# Mutating a minibinder against a DUF4292 protein

The target is a DUF4292 domain-containing protein from Flavobacteriaceae.

Target sequence: MFFISCSQKSFDSEQQLLEFLQDEVNDYKQHKTVNGVDFSLMYRPTDLLVKQEIGNSSMPLDSINMLRDKYKHYIYFNLSMSKNGQELLSAVPKNRNEFGSMVNQLVFGMHEKIHLLTQQNDTIELVDYVYPRMYGMSKTTSMMFVYPREKQKLDTKKLQFTIEDLGLQTGEVKFTIDTDKIINEPNLKF

Starting binder: MKFIDLSLIEFRKLLSKIFNEALKELDKNNDDFDPEEAINSILDVLEKIYKEFKEEKEKLEKQ

All structures and binding effects here are inferred by computation, not observed.

## Trial 1: L8V + D27E + D44S + K54L

Problem: Binder L8 touches target D128, while D27, D44 and K54 form salt bridges with target R96, R133 and D128, respectively. How do these mutations fare against the parent sequence, the best design so far?

Solution: The variant is predicted to bind far worse and is discarded. V8 still touches target D128, but all those salt bridges disappear, a plausible combined cost.

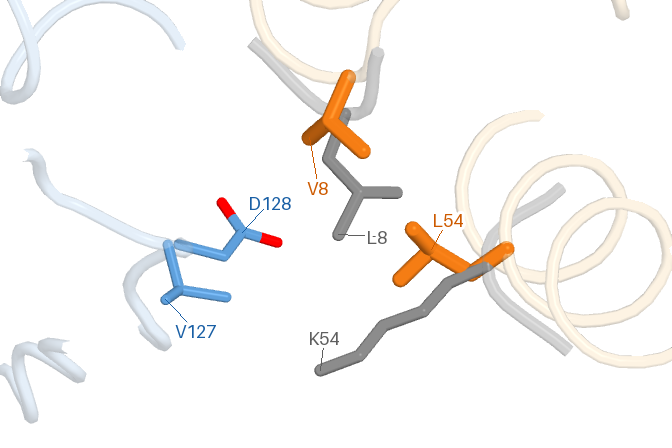
L8V + K54L near target V127 and D128, with old side chains gray, new ones orange and target residues blue. Dashes in these pictures mark polar contacts in a single prediction; the discussion ignores those that don't recur across predictions.

## Trial 2: K13E + D32V + E36Y

Problem: Binder K13 rests against target H111, E36 against target F99, and D32 has no steady contact. What do the replacements do?

Solution: The variant scores above the parent sequence and replaces it. E13 hydrogen-bonds to target H111, although it sits near the like-charged target E112. Y36 covers target R96 and F99 and hydrogen-bonds to the R96 backbone. Either gain could be responsible.

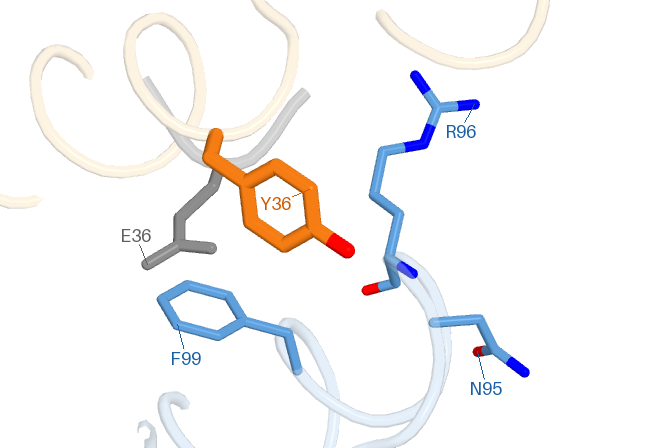
E36Y beside target N95, R96 and F99.

## Trial 3: R12Q + L43W + L46E

Problem: Binder R12 pairs with target D128 and hydrogen-bonds to the target backbone at V107 and Y129. L43 and L46 both meet target F108. Does the interface accept these mutations?

Solution: The predicted effect is strongly negative, and no reliable complex emerges. Possible causes are the lost positive charge, tryptophan's bulk and an acid placed beside a hydrophobic ring.

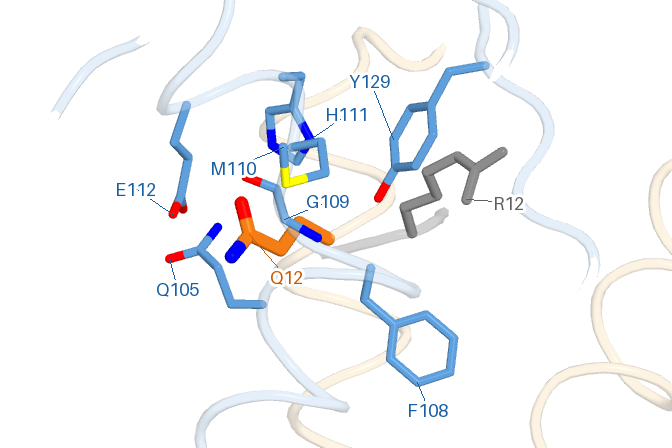
R12Q overlaid on the parent's pose, near target F108, H111 and Y129.

## Trial 4: L14F + Y36E + E37K + I39V

Problem: Binder Y36 and I39 both lie against target R96 and F99, whereas L14 and E37 make no steady contact. What happens?

Solution: This variant underperforms badly in silico. E36 and V39 keep target F99 but lose R96, suggesting that the smaller side chains leave this patch poorly covered.

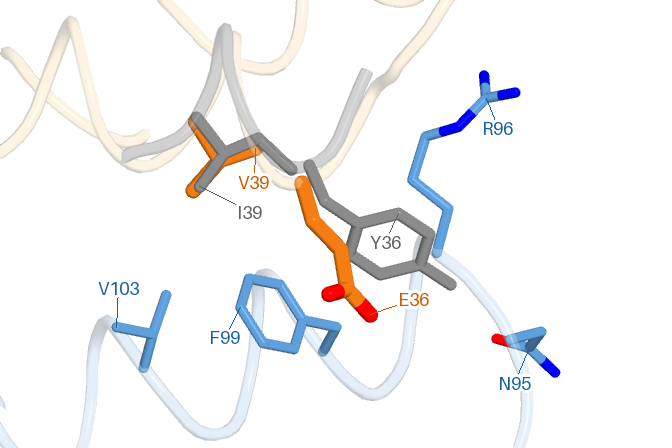
I39V + Y36E near target R96, F99 and V103.

## Trial 5: L8F + P35S + L43F + Y50L

Problem: Binder L8 touches target D128, and Y50 hydrogen-bonds to it. P35 meets target R96, while L43 contacts target V103, V107, F108 and R133. Is this reshuffle helpful?

Solution: It is predicted to be very harmful. S35 gains a hydrogen bond to target R96, but L50 cannot make one to D128. Binder F43, S16 and F19 all lose touch with target F108, perhaps because the new ring at 43 crowds the interface.

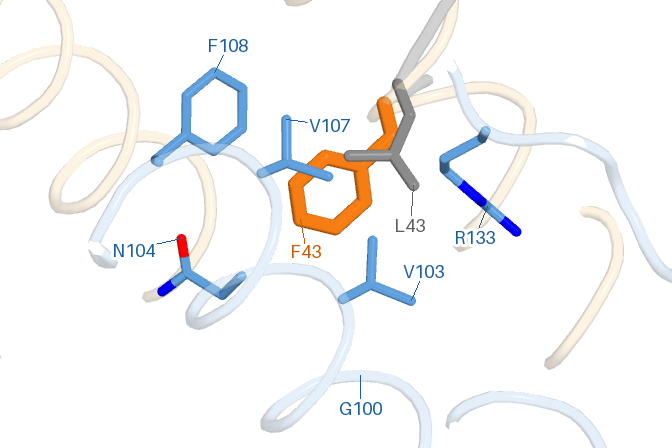
L43F among target V103, V107, F108 and R133.

## Trial 6: I9H + R12L + F19H

Problem: Binder I9 touches target H111, R12 pairs with target D128, and F19 lies against target V103, N104 and F108. Can polar and nonpolar roles be exchanged?

Solution: The variant scores far below the parent sequence, with no dependable placement. Leucine cannot supply arginine's charge or hydrogen bonds, and histidine may suit the hydrophobic contacts poorly.

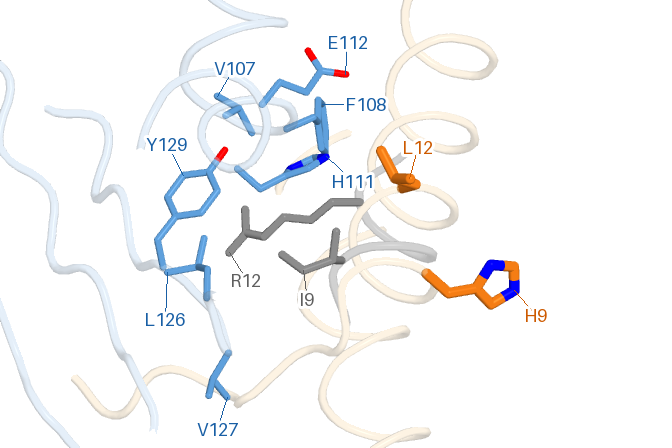
R12L + I9H overlaid on the parent's pose, near target F108, H111 and Y129.

## Trial 7: L8P + R12K + N20Q + L43A

Problem: Binder L8 and R12 contact target D128, N20 hydrogen-bonds to target N104, and L43 sits against target V103, V107, F108 and R133. What is the net effect?

Solution: The variant outperforms the parent sequence in silico and takes its place. K12 retains the salt bridge to target D128 and the backbone bond to Y129. P8 still touches target D128, while Q20 and A43 only graze the target. Binder I9 now reaches target L126 and D128, and Y36 reaches N95. A small residue at 43 may let the helices settle differently, though no mutation is isolated.

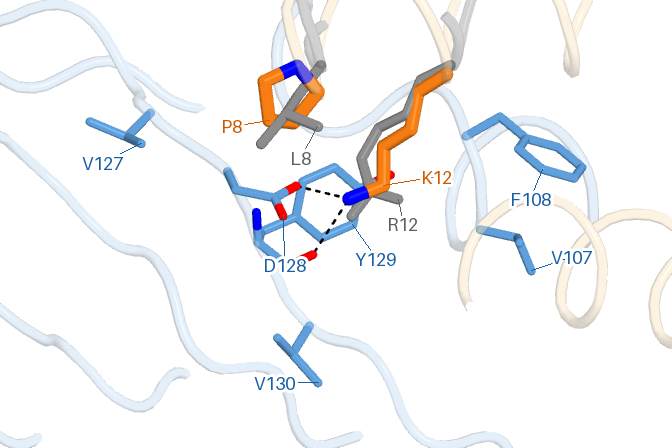
R12K + L8P near target F108, D128 and Y129.

## Trial 8: L15F + L26Q + N40L + E47F

Problem: Binder L15 touches target F108, and L26 brushes target R96. N40 hydrogen-bonds to target R133, and E47 forms a salt bridge with it. How does this mostly hydrophobic set perform?

Solution: Predicted binding is much worse, and the binder shifts. F15 keeps target F108, but Q26, L40 and F47 have no steady contacts. Removing these polar partners of target R133 together may unseat the second helix.

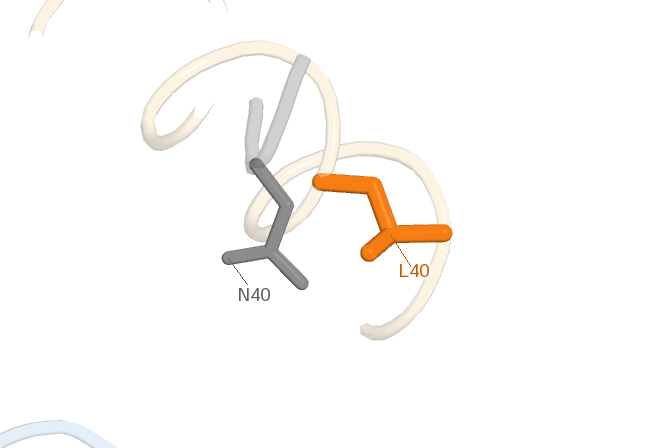
N40L, with the parent binder overlaid on the variant's pose.

## Trial 9: I9K + K12V + D27W + I39L

Problem: Binder I9 touches target H111, L126 and D128. K12 and D27 pair with target D128 and R96, respectively, and I39 lies against target F99 and V103. What follows from changing them?

Solution: The variant scores far lower, and its position on the target is unresolved. Neither V12 nor W27 can form a salt bridge. Losing the charge at 12 is a recurring suspect.

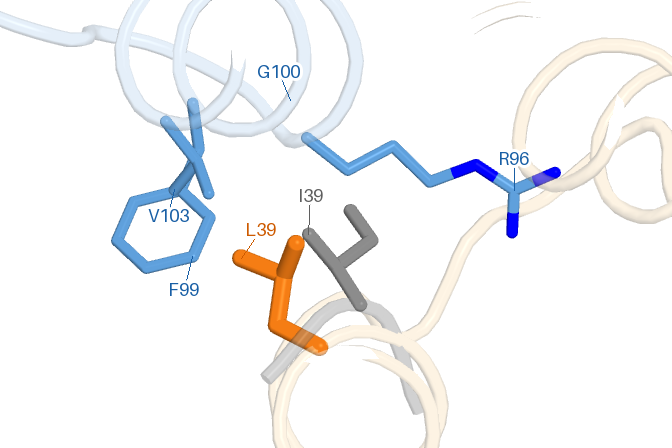
I39L overlaid on the parent's pose, near target R96, F99 and V103.

## Trial 10: D5K + N30P + N40L

Problem: Binder D5 and N30 are loop residues without steady target contacts. N40 hydrogen-bonds to target R133 and touches F99 and Y135. Do these mutations matter?

Solution: They are predicted to be very harmful, leaving no trustworthy pose. N40L again removes a polar partner of target R133, although the proline could also distort the binder's loop.

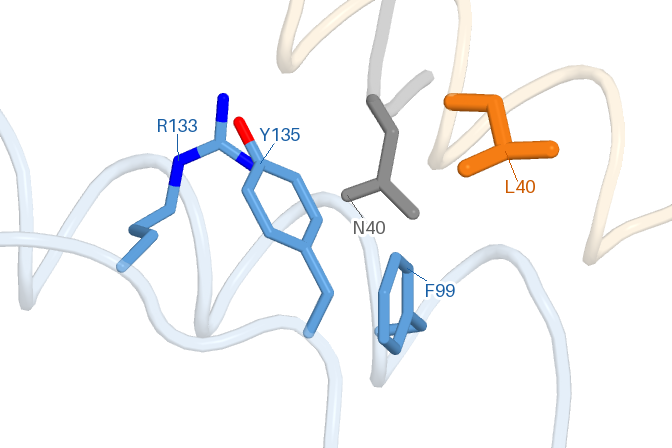
N40L overlaid on the parent's pose, near target F99, R133 and Y135.

## Trial 11: F19Y + E47D + Y50W

Problem: Binder F19 contacts target V103, N104 and F108, E47 pairs with target R133, and Y50 hydrogen-bonds to target D128. How do conservative mutations fare?

Solution: The variant is predicted to bind worse. Y19 adds a hydrogen bond to the target G100 backbone, but the shorter D47 loses contact, and W50 touches target D128 without bonding to it. The losses apparently outweigh the gain.

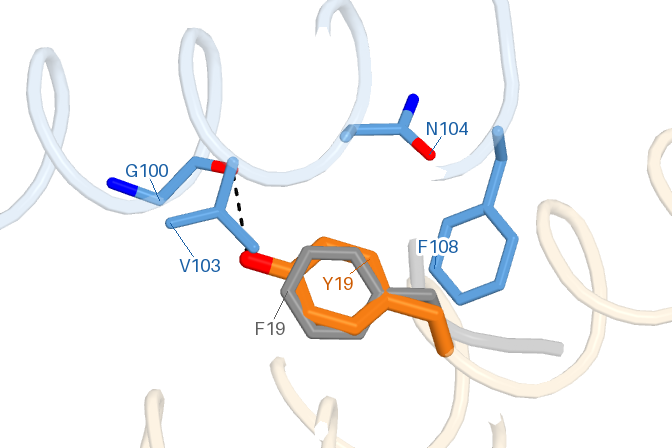
F19Y beside target G100, V103, N104 and F108.

## Trial 12: S16Y + Y36F + D44N + K54H

Problem: Binder S16 hydrogen-bonds to target N104, and Y36 to the target R96 backbone. D44 and K54 pair with target R133 and D128, respectively. What is the outcome?

Solution: The predicted effect is sharply negative, with no reliable docking. Y16 may be too bulky, F36 lacks a hydroxyl, and N44 and H54 give up full charges. These causes cannot be separated.

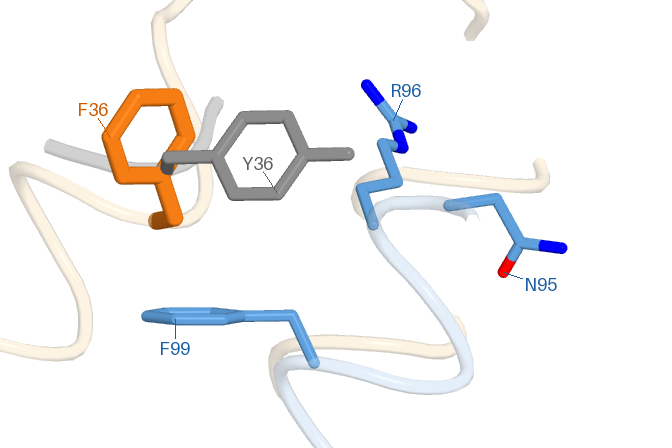
Y36F overlaid on the parent's pose, near target N95, R96 and F99.

## Trial 13: F3V + S7T + E55V

Problem: Binder F3, S7 and E55 make no steady target contact. Does mutating them change anything?

Solution: The set is predicted to be harmless but brings no clear gain, so the parent sequence stays. The new residues also remain off the interface, which probably explains the tie.

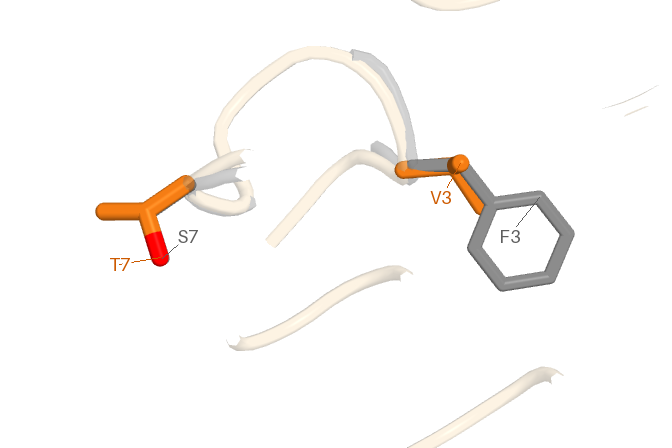
F3V + S7T in close-up.

## Trial 14: E13K + D27E + N40D + E47V

Problem: Binder E13 hydrogen-bonds to target H111, D27 pairs with target R96, and N40 and E47 both engage target R133. How does this rearrangement of charges score?

Solution: It scores about level with the parent sequence, which is retained. K13 loses the hydrogen bond, and binder positions 27, 44 and 47 lose their salt bridges. D40, however, forms a new one with target R133 and may compensate. Those lost bonds therefore seem individually dispensable.

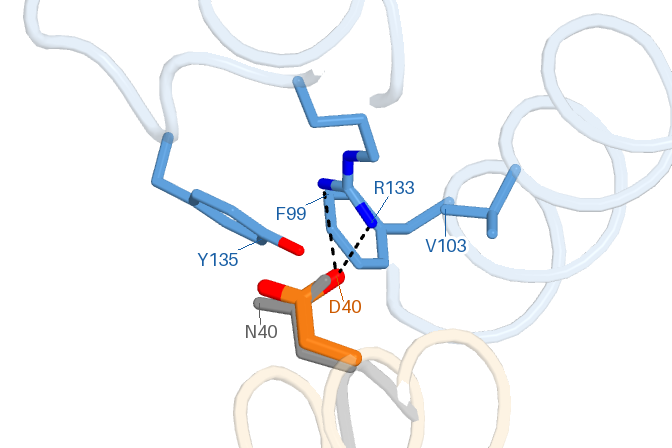
N40D beside target F99, R133 and Y135.

## Trial 15: K12L + L26K + E47D

Problem: Binder K12 pairs with target D128, L26 brushes target R96, and E47 pairs with target R133. What do these mutations bring?

Solution: The variant underperforms severely in silico and cannot be placed reliably. Every uncharged residue tried at 12 accompanies this result, making K12L the leading suspect, though it never appears alone.

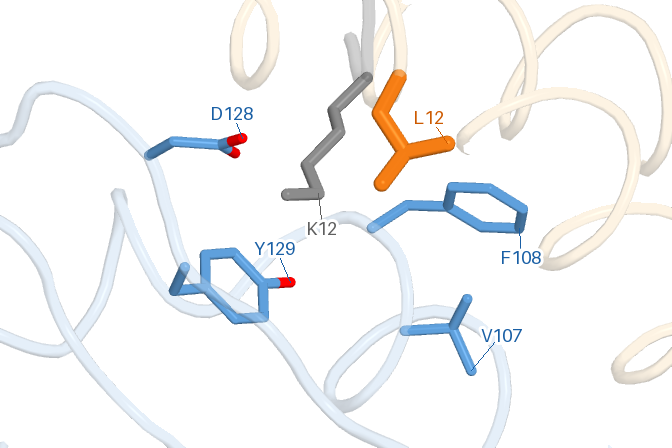
K12L overlaid on the parent's pose, near target F108, D128 and Y129.

## The resulting design

The best design comes from trial 7 and carries K13E + D32V + E36Y and L8P + R12K + N20Q + L43A. It is predicted to bind far better than the starting binder, with a confidently modelled interface.

Final binder: MKFIDLSPIEFKELLSKIFQEALKELDKNNDVFDPYEAINSIADVLEKIYKEFKEEKEKLEKQ

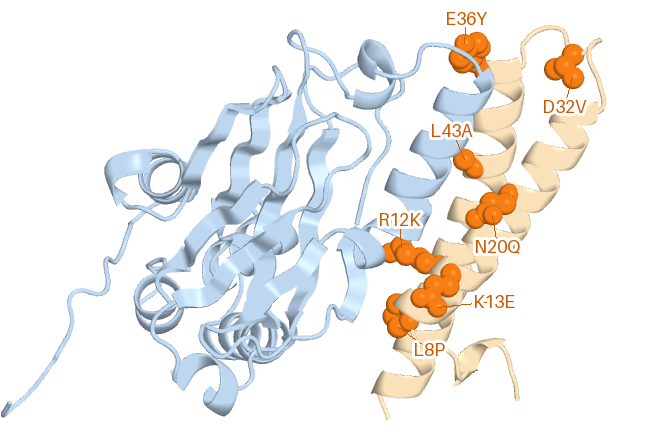
The final complex, with the target pale blue, the binder pale orange and mutated side chains as orange spheres.

## What this target wants

Because mutations come in groups, these preferences are inferences. Around target D128, the predictions favor lysine or arginine at binder position 12, supported by Y50 and K54. Target R133 appears to want a polar or acidic residue at binder position 40, with D44 and E47 as more negotiable partners.

Between these sites, the predictions favor hydrophobic binder L15, F19 and L46 against target F108, with a small S16 bonding to target N104. Binder Y36 and I39 cover target R96 and F99, and binder I9 rests against target H111.

The predictions argue against an uncharged residue at binder position 12, leucine at 40, aromatic bulk at 43, where alanine suffices, and stripping several salt bridges without supplying a replacement.